The surface this binder covers is mixed: loops and short helical stretches offer proline, leucine, alanine and phenylalanine, and acidic side chains sit close beside them. The target is a DUF6916 domain-containing protein from an Acidobacteriota bacterium, and the chain shown may be one domain of it. The binder is a nanobody, a single antibody domain that reaches its target mainly through three loops, CDR1, CDR2 and CDR3. Every structure and every binding outcome here is computed; nothing was measured in a laboratory.

Target sequence: MLDQLTIETFEPLVGTTFWLHTQDETGRRKIQLRLERAAKVMESEAAHLPRNPFSLYFLGPGSIYLEQKIYHLTQEDAFPEGLDIFLVPISKEANGYQYEAVFV
Starting binder sequence: QVQLVESGGGLVQAEGSLRLSCLVSGDVPFSPFVGWYRQAPGKQREFVARIELFGKINYADSVRGRFTISKDNSKKTLYLQMGSLQPEDTAVYYCRLIYRGEYWGQGTQVTVSS

Predicted complex (target, then binder):
């Protein structure tokens, strides 16, 4: 499934909410992420890859730092059963933490 | 501008059939994330049917086996074939599209008489 996804899968979903499902000491929790952007990797970097790679950029709350890890994310309209996505924190913004998911 | 226009509603006897259409027009690709919702008077809007990624189809339990969703990408049109209609299916039916936000049609009335 993940290897069949393209940037065109996610472009309609920019601006929508994804839910990250995780567990802490108090039990299961859901963290709201907003898909901010989907971007192609530059062509020169993609020349040797089997798929045209792209990145997704998510904004999460500033009150919760998510370490680099595979997380289960759902999106009501396209992925209600969810996807397991490797997220990398890339910056702290004024309105929260930004994360990148690279699809190669 | 993006517009979703539903049609095909009307009055039908119980056990009857109707086919709804939703035409998507404007400066938006026909998104793969389209579906049908409905709202009966005095009730919250509820999910009816959706086409998911790779053509997987999802139905609300209340309509599974009676309703069939389909689409025609070349015509930018979403369909809902409704069979074995019952009075509890009476509602305004709405088309929904997700593309950098959500879009709704104005709805089409379906009334099922006993």
């Amino acid at each position: 499934m993940l290897d069949q996804l393209t940037i065109e899968t996610f472009e309609p979903l920019v601006g929508t909410t994804f839910w990250l499902h995780t567990q802490d000491e108090t039990g299961r929790r859901k963290i709201q992420l907003r898909l901010e952007r989907a971007a192609k990797v530059m062509e020169s970097e993609a020349a040797h890859l089997p798929r045209n790679p792209f990145s997704l950029y998510f904004l999460g709350p500033g009150s919760i730092y998510l370490e680099q890890k595979i997380y289960h994310l759902t999106q009501e309209d396209a992925f209600p059963e969810g996807l397991d996505i490797f997220l990398v924190p890339i910056s702290k913004e004024a309105n929260g933490y930004q994360y990148e998911a690279v699809f190669v | 501008q993006v517009q979703l226009v539903e049609s095909g509603g009307g009055l039908v006897q119980a056990e009857g059939s109707l086919r709804l259409s939703c035409l998507v027009s404007g400066d938006v690709p026909f998104s793969p994330f389209v579906g049908w919702y409905r709202q009966a008077p005095g009730k919250q809007r509820e999910f009816v049917a959706r086409i998911e990624l790779f053509g997987k189809i999802n139905y609300a339990d209340s309509v599974r086996g009676r309703f069939t969703i389909s689409k025609d990408n070349s015509k930018k049109t979403l369909y809902l074939q409704m069979g074995s209609l019952q009075p509890e299916d009476t509602a305004v039916y709405y088309c929904r599209l997700i593309y950098r936000g959500e879009y709704w049609g104005q709805g089409t009335q379906v009334t099922v008489s006993s």

Residues are numbered sequentially along each chain. In the starting model, the binder's Phe33 (CDR1) lies against the target's Pro12, Leu13 and Ala78. From CDR2, Leu53 meets Thr9 and Phe79, Phe54 covers Met1, Gln4 and Leu5, and Lys56 forms a salt bridge with Glu81. From CDR3, Arg96 forms a salt bridge with Asp77, Ile98 touches Asp77, and Tyr99 rests on Pro12. Arg100 shares a backbone-to-backbone hydrogen bond with Pro12 and lays its side chain on Val14.

Each design below makes one edit to the running best, which is the starting binder at first.

## Design 1: proline in place of Phe33

If proline in place of Phe33 is applied to the binder, binding is predicted to go down, so the starting binder remains the running best. Phe33, in CDR1, covers the target's Pro12, Leu13 and Ala78. The model can't place proline there with any confidence, so none of those contacts can be counted on. A likely reason is size: proline is much smaller than phenylalanine and has no aromatic ring to spread over this nonpolar patch.

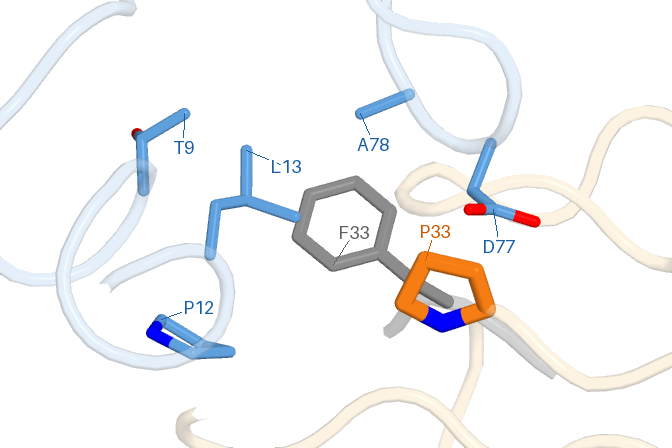
Proline in place of Phe33, with the old side chain in gray, the new one in orange and target residues, including Pro12, Leu13 and Ala78, in blue. Only one of the repeated predictions is pictured each time, with dashes for its possible hydrogen bonds; the text counts only contacts that most of the models share.

## Design 2: isoleucine in place of Glu52

What isoleucine in place of Glu52 produces, where the target is concerned, is much tighter predicted binding. The edit is carried forward, and this design becomes the running best. Glu52, in CDR2, makes only slight contact with the target's Pro80. Isoleucine rests on both Ala78 and Pro80, probably because a nonpolar side chain suits these nonpolar neighbors better than a charged one.

The surroundings change too. The binder's Arg50 now forms a salt bridge with Glu76, hydrogen-bonds to that residue's backbone and lies against Pro80. Leu53 gives up its contact with Thr9.

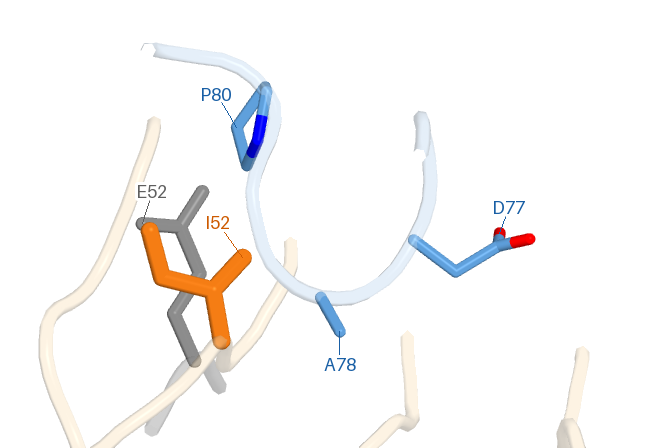
Isoleucine in place of Glu52, near the target's Asp77, Ala78 and Pro80.

## Design 3: glutamate in place of Asn58

So here's the deal with the glutamate in place of Asn58 variant: it is predicted to bind the target much worse, and the running best stands. Asn58, toward the end of CDR2, only grazes Pro80, and glutamate does no more. The visible losses are next door: Arg50 drops its salt bridge with Glu76 and its contact with Pro80, and Ile52 leaves Ala78. Leu53 regains Thr9. Glutamate is both longer than asparagine and negatively charged, and either property might disturb these neighbors; this design alone can't separate them.

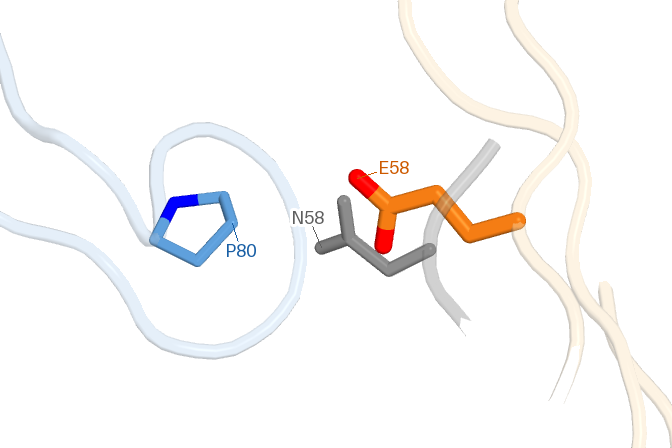
Glutamate in place of Asn58, near the target's Pro80.

## Design 4: serine in place of Pro29

Owing to serine in place of Pro29, the complex is predicted to weaken greatly, and the edit is not kept. Pro29 is in CDR1 but has no steady contact with the target, and serine's position is uncertain in the model. The contacts therefore don't explain the drop. One possibility is that proline, the more rigid residue, helps hold the loop in shape, but the model doesn't show this directly.

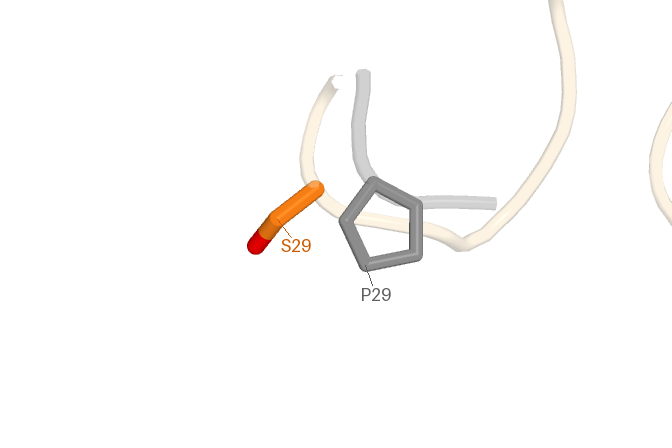
Serine in place of Pro29, with no target residue close enough to be drawn.

## Design 5: glycine in place of Arg100

If glycine in place of Arg100 is applied to the binder, binding is expected to go down sharply, so the running best is unchanged. Arg100, in CDR3, does two things: its backbone hydrogen-bonds with the backbone of Pro12, and its side chain lies along Val14. Glycine keeps the first and, having no side chain, loses the second. The backbone bond is evidently not enough by itself, and the missing side chain is the likeliest cause.

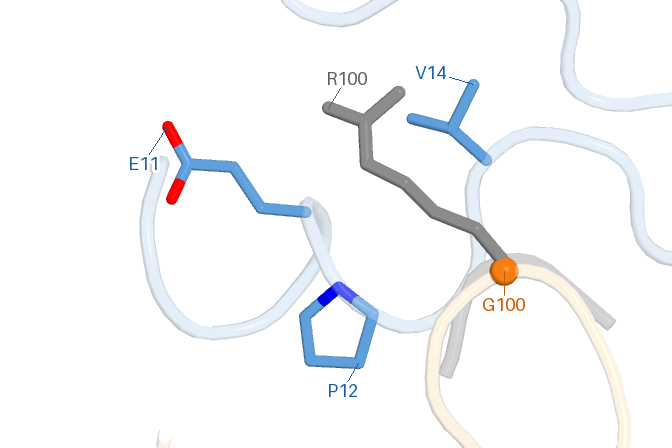
Glycine in place of Arg100, near the target's Glu11, Pro12 and Val14.

## Design 6: lysine in place of Leu53

What lysine in place of Leu53 produces, where the target is concerned, is much weaker predicted binding, and it is set aside. In the running best, Leu53 of CDR2 touches Leu5 and Phe79, and its backbone hydrogen-bonds with that of Ala78. Lysine keeps only the contact with Phe79, and Arg50 also comes away from Pro80. A charged side chain is probably a poor match for a spot lined by leucine and phenylalanine.

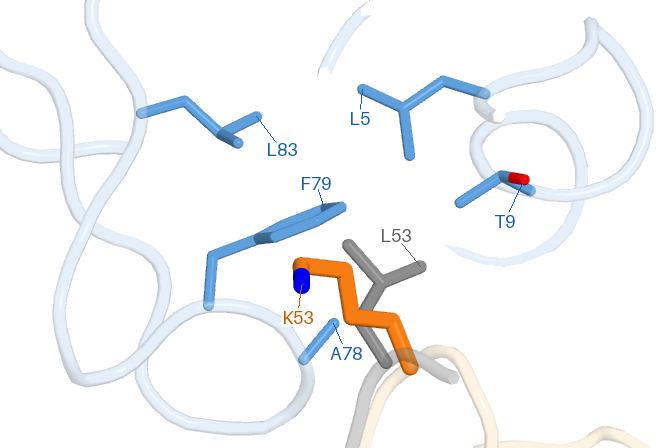
Lysine in place of Leu53, near the target's Leu5, Ala78 and Phe79.

## Design 7: alanine in place of Leu53

So here's the deal with the alanine in place of Leu53 variant: it is predicted to bind the target better, and it becomes the new running best, with Ile52 still in place. Alanine keeps the backbone hydrogen bond with Ala78 and the contact with Phe79, but is too short to hold on to Leu5. Arg50 also loses its salt bridge with Glu76.

On contacts alone this looks like a loss, so they don't explain the gain. What can be said is that a small, nonpolar side chain is tolerated where a long, charged one is not.

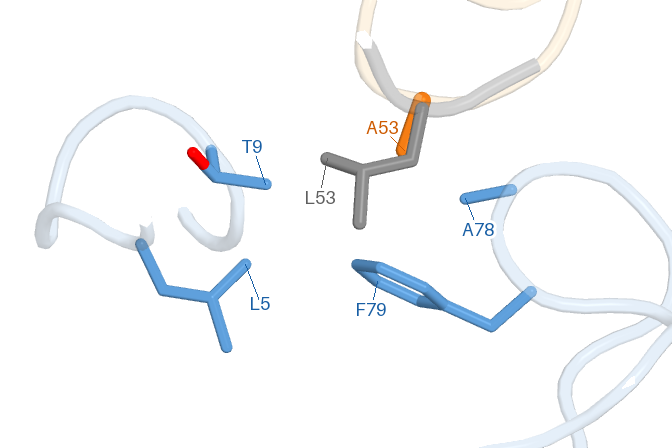
Alanine in place of Leu53, near the target's Leu5, Ala78 and Phe79.

## Design 8: threonine in place of Gly101

Owing to threonine in place of Gly101, the complex is predicted to stay about as strong as before, and the running best is kept. Gly101, in CDR3, brushes Pro12, Val14 and Thr16 only lightly. Threonine has no steady contact with the target, while the neighboring Arg100 picks up a hydrogen bond to the backbone of Glu11. The small loss and the small gain may roughly cancel.

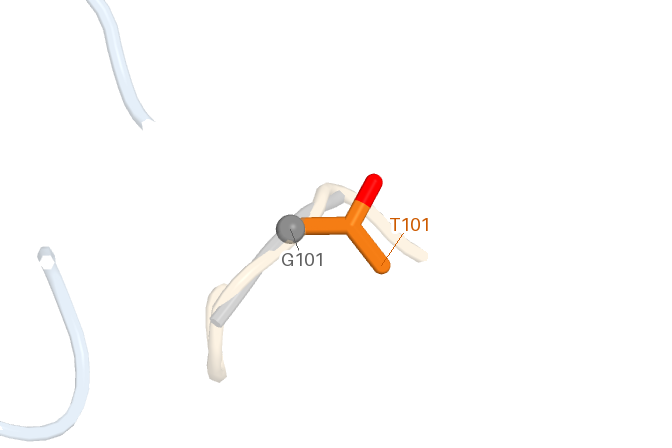
Threonine in place of Gly101, with no target residue close enough to be drawn.

## Design 9: lysine in place of Phe33

If lysine in place of Phe33 is applied to the binder, binding is predicted to go down by a wide margin, and the running best stays. Phe33 still covers Pro12, Leu13 and Ala78 here, and the model has no trustworthy position for lysine. Lysine is long enough to reach, but it is charged and lacks a ring, which probably makes it a poor cover for nonpolar residues.

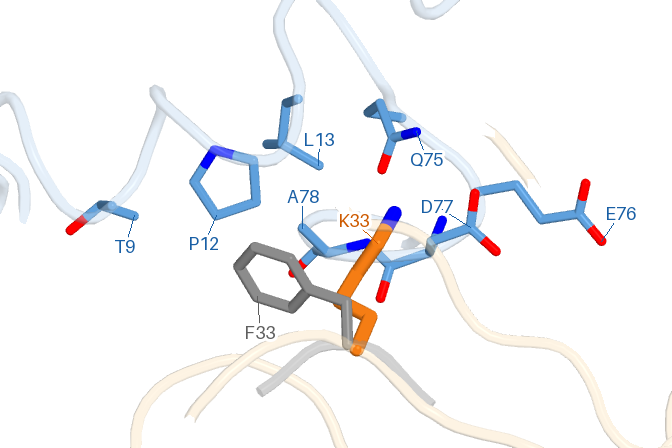
Lysine in place of Phe33, laid onto the earlier design's pose, near the target's Pro12, Leu13 and Ala78.

## Design 10: valine in place of Ile98

What valine in place of Ile98 produces, where the target is concerned, is predicted binding that is essentially unaltered, so the edit isn't adopted. Ile98, in CDR3, touches Asp77, and valine does the same. The two side chains are both nonpolar and differ little in size, which fits the flat result. Phe33 also reaches Asp77 in this model, and Arg50 regains its salt bridge with Glu76, yet neither brings a predicted gain.

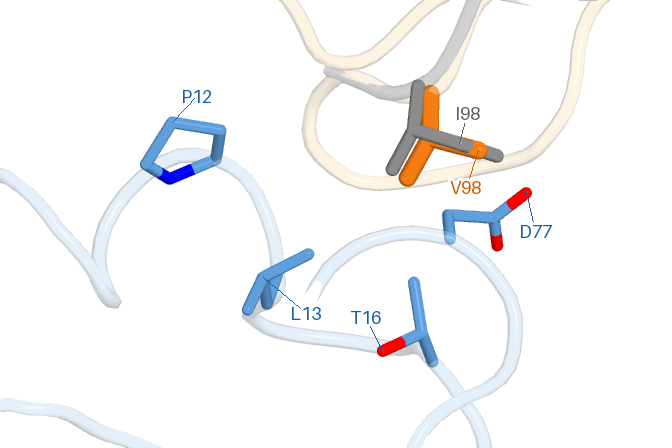
Valine in place of Ile98, near the target's Asp77 and Pro12.

## Design 11: asparagine in place of Phe33

So here's the deal with the asparagine in place of Phe33 variant: it is predicted to bind the target far worse, and it is dropped. Again the side chain that covers Pro12, Leu13 and Ala78 is replaced by one the model can't place reliably. Asparagine is uncharged, so charge can't be the whole story at this position. It is small and polar, and likely offers this patch little.

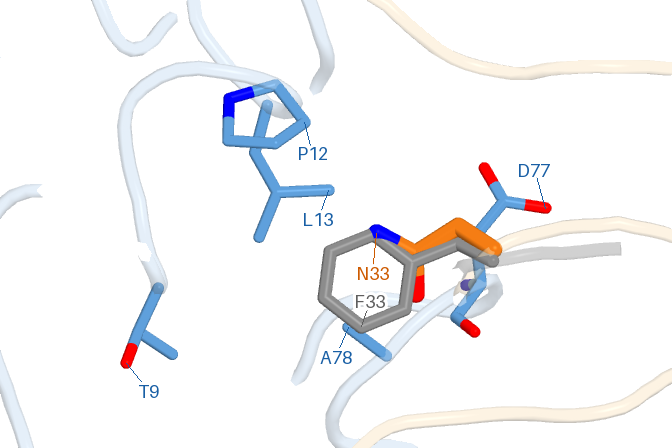
Asparagine in place of Phe33, near the target's Pro12, Leu13 and Ala78.

## Design 12: tyrosine in place of Phe54

Owing to tyrosine in place of Phe54, the complex is expected to hold about as well as before, with no change to the running best. Phe54, in CDR2, covers Met1, Gln4 and Leu5. Tyrosine keeps its ring against Met1 and Leu5, loses Gln4, and adds a hydrogen bond from its side chain to the backbone of Met1. The shared aromatic ring probably accounts for most of the similarity.

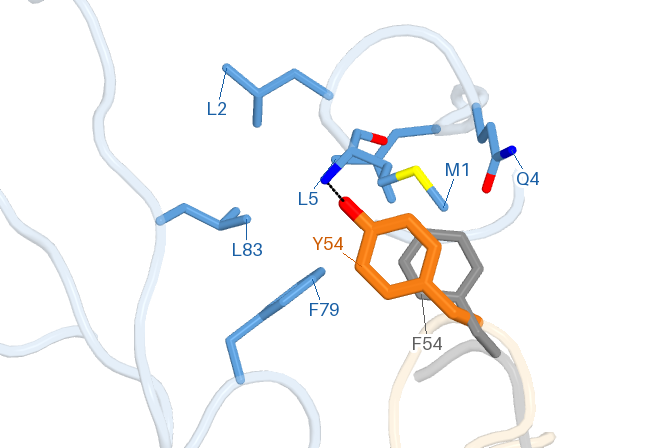
Tyrosine in place of Phe54, near the target's Met1, Gln4 and Leu5.

## Design 13: tryptophan in place of Tyr99

If tryptophan in place of Tyr99 is applied to the binder, binding is predicted to stay flat, and the running best carries on. Tyr99, in CDR3, rests on Pro12, and so does tryptophan. The larger ring system finds no additional target residue, which may be why the extra size brings nothing.

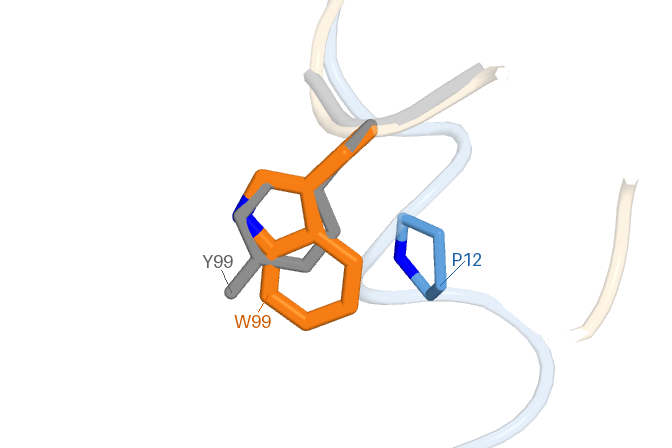
Tryptophan in place of Tyr99, near the target's Pro12.

## Design 14: tyrosine in place of Asn58

What tyrosine in place of Asn58 produces, where the target is concerned, is weaker predicted binding, and the edit is left out. This happens even though tyrosine makes more contacts than asparagine: it lies on Pro80 and Glu81 and hydrogen-bonds to Glu81. Arg50 regains its salt bridge with Glu76 but loses Pro80. Tyrosine's bulk may be crowding Arg50 away from Pro80, at a cost the new contacts don't repay.

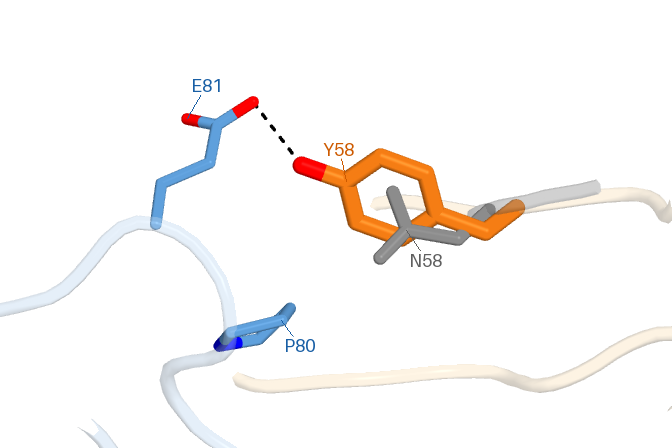
Tyrosine in place of Asn58, near the target's Pro80 and Glu81.

## Design 15: tryptophan in place of Arg96

So here's the deal with the tryptophan in place of Arg96 variant: it is predicted to bind the target much worse, so Arg96 stays. Arg96, in CDR3, forms a salt bridge with Asp77. Tryptophan still touches Asp77 but has no charge to pair with it, the likeliest reason for the drop. Arg50 shifts from Pro80 to Asp77, and Phe54 gains Phe79 and Leu83, without making up the difference.

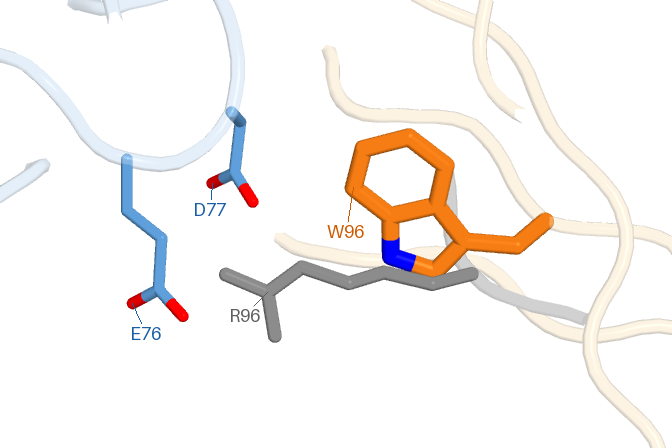
Tryptophan in place of Arg96, near the target's Glu76 and Asp77.

## Design 16: glutamate in place of Tyr99

Owing to glutamate in place of Tyr99, the complex is predicted to stay much as it was, and the running best is retained. Glutamate has no ring and carries a charge, yet it still rests on Pro12. Together with the tryptophan result, this suggests that the position is not demanding about side-chain chemistry.

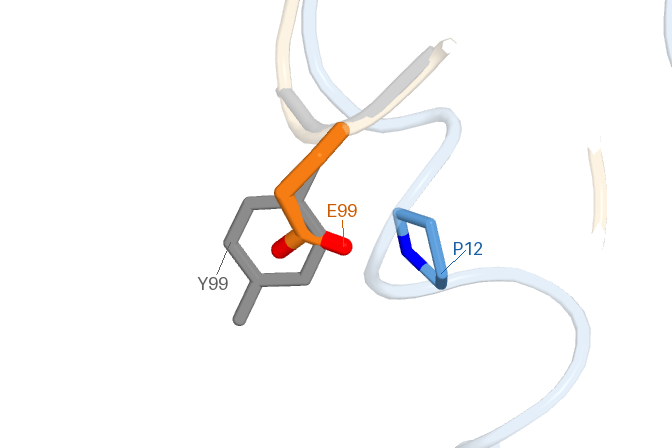
Glutamate in place of Tyr99, near the target's Pro12.

## Design 17: aspartate in place of Asn58

If aspartate in place of Asn58 is applied to the binder, binding is expected to stay flat, and the running best is unchanged. Aspartate grazes Pro80 just as asparagine does. It is negatively charged like glutamate but close to asparagine in size, so negative charge alone doesn't explain glutamate's large predicted loss. Length and bulk are the better suspects here.

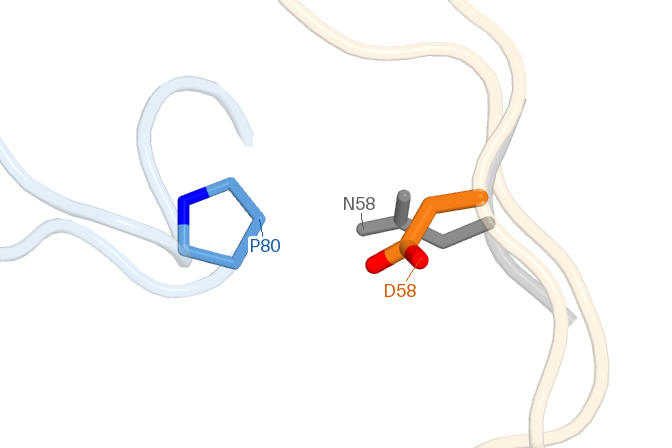
Aspartate in place of Asn58, near the target's Pro80.

## Design 18: leucine in place of Phe33

What leucine in place of Phe33 produces, where the target is concerned, is much weaker predicted binding, and Phe33 is kept. Leucine is nonpolar and still touches Leu13 and Ala78, but it loses Pro12. Ile52 gains Asp77 and Ala53 gains Ala78, to no predicted benefit. Being nonpolar is evidently not enough; the aromatic ring is probably what this spot needs.

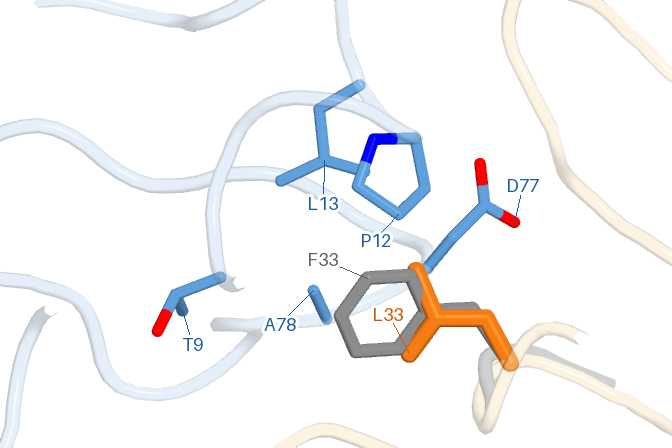
Leucine in place of Phe33, near the target's Pro12, Leu13 and Ala78.

## The overall best

The overall best is the binder from Design 7, which carries isoleucine in place of Glu52 and alanine in place of Leu53. It is predicted to bind far better than the starting binder.

Final binder sequence: QVQLVESGGGLVQAEGSLRLSCLVSGDVPFSPFVGWYRQAPGKQREFVARIIAFGKINYADSVRGRFTISKDNSKKTLYLQMGSLQPEDTAVYYCRLIYRGEYWGQGTQVTVSS

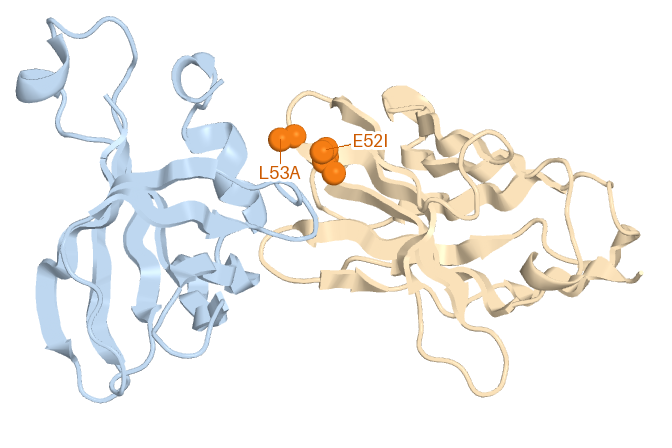
The whole final complex, with the target in pale blue, the binder in pale orange and the side chains that differ from the start as orange spheres.

## What this target wants from a binder

The predictions favor an aromatic side chain at position 33, over Pro12, Leu13 and Ala78. Proline, lysine, asparagine and even leucine all do worse there. At position 54, phenylalanine and tyrosine are predicted to serve about equally well against Met1 and Leu5; nothing without a ring was tried.

Position 52 favors nonpolar isoleucine over glutamate, beside Ala78 and Pro80. Position 53 favors small, nonpolar alanine over leucine, and lysine is best avoided.

The target's acidic residues call for positive charge. Arg96 pairs with Asp77, and losing that charge to tryptophan is predicted to be costly. Lys56 pairs with Glu81, though no edit tests it. Arg50 sits near Glu76 and Pro80, but its salt bridge comes and goes without tracking the predicted outcome, so its value remains unclear. Arg100 should keep its side chain as well as its backbone bond to Pro12.

Other positions are more forgiving. At 99, tyrosine, tryptophan and glutamate are predicted to perform alike, as do isoleucine and valine at 98, and glycine and threonine at 101. Position 58 accepts asparagine or aspartate, but the larger glutamate and tyrosine are better avoided. Pro29 is worth keeping, even though its contacts don't say why.

The broader lesson is that adding contacts is not the same as improving a design: alanine at 53 touches less and is predicted to bind better, while tyrosine at 58 touches more and is predicted to bind worse.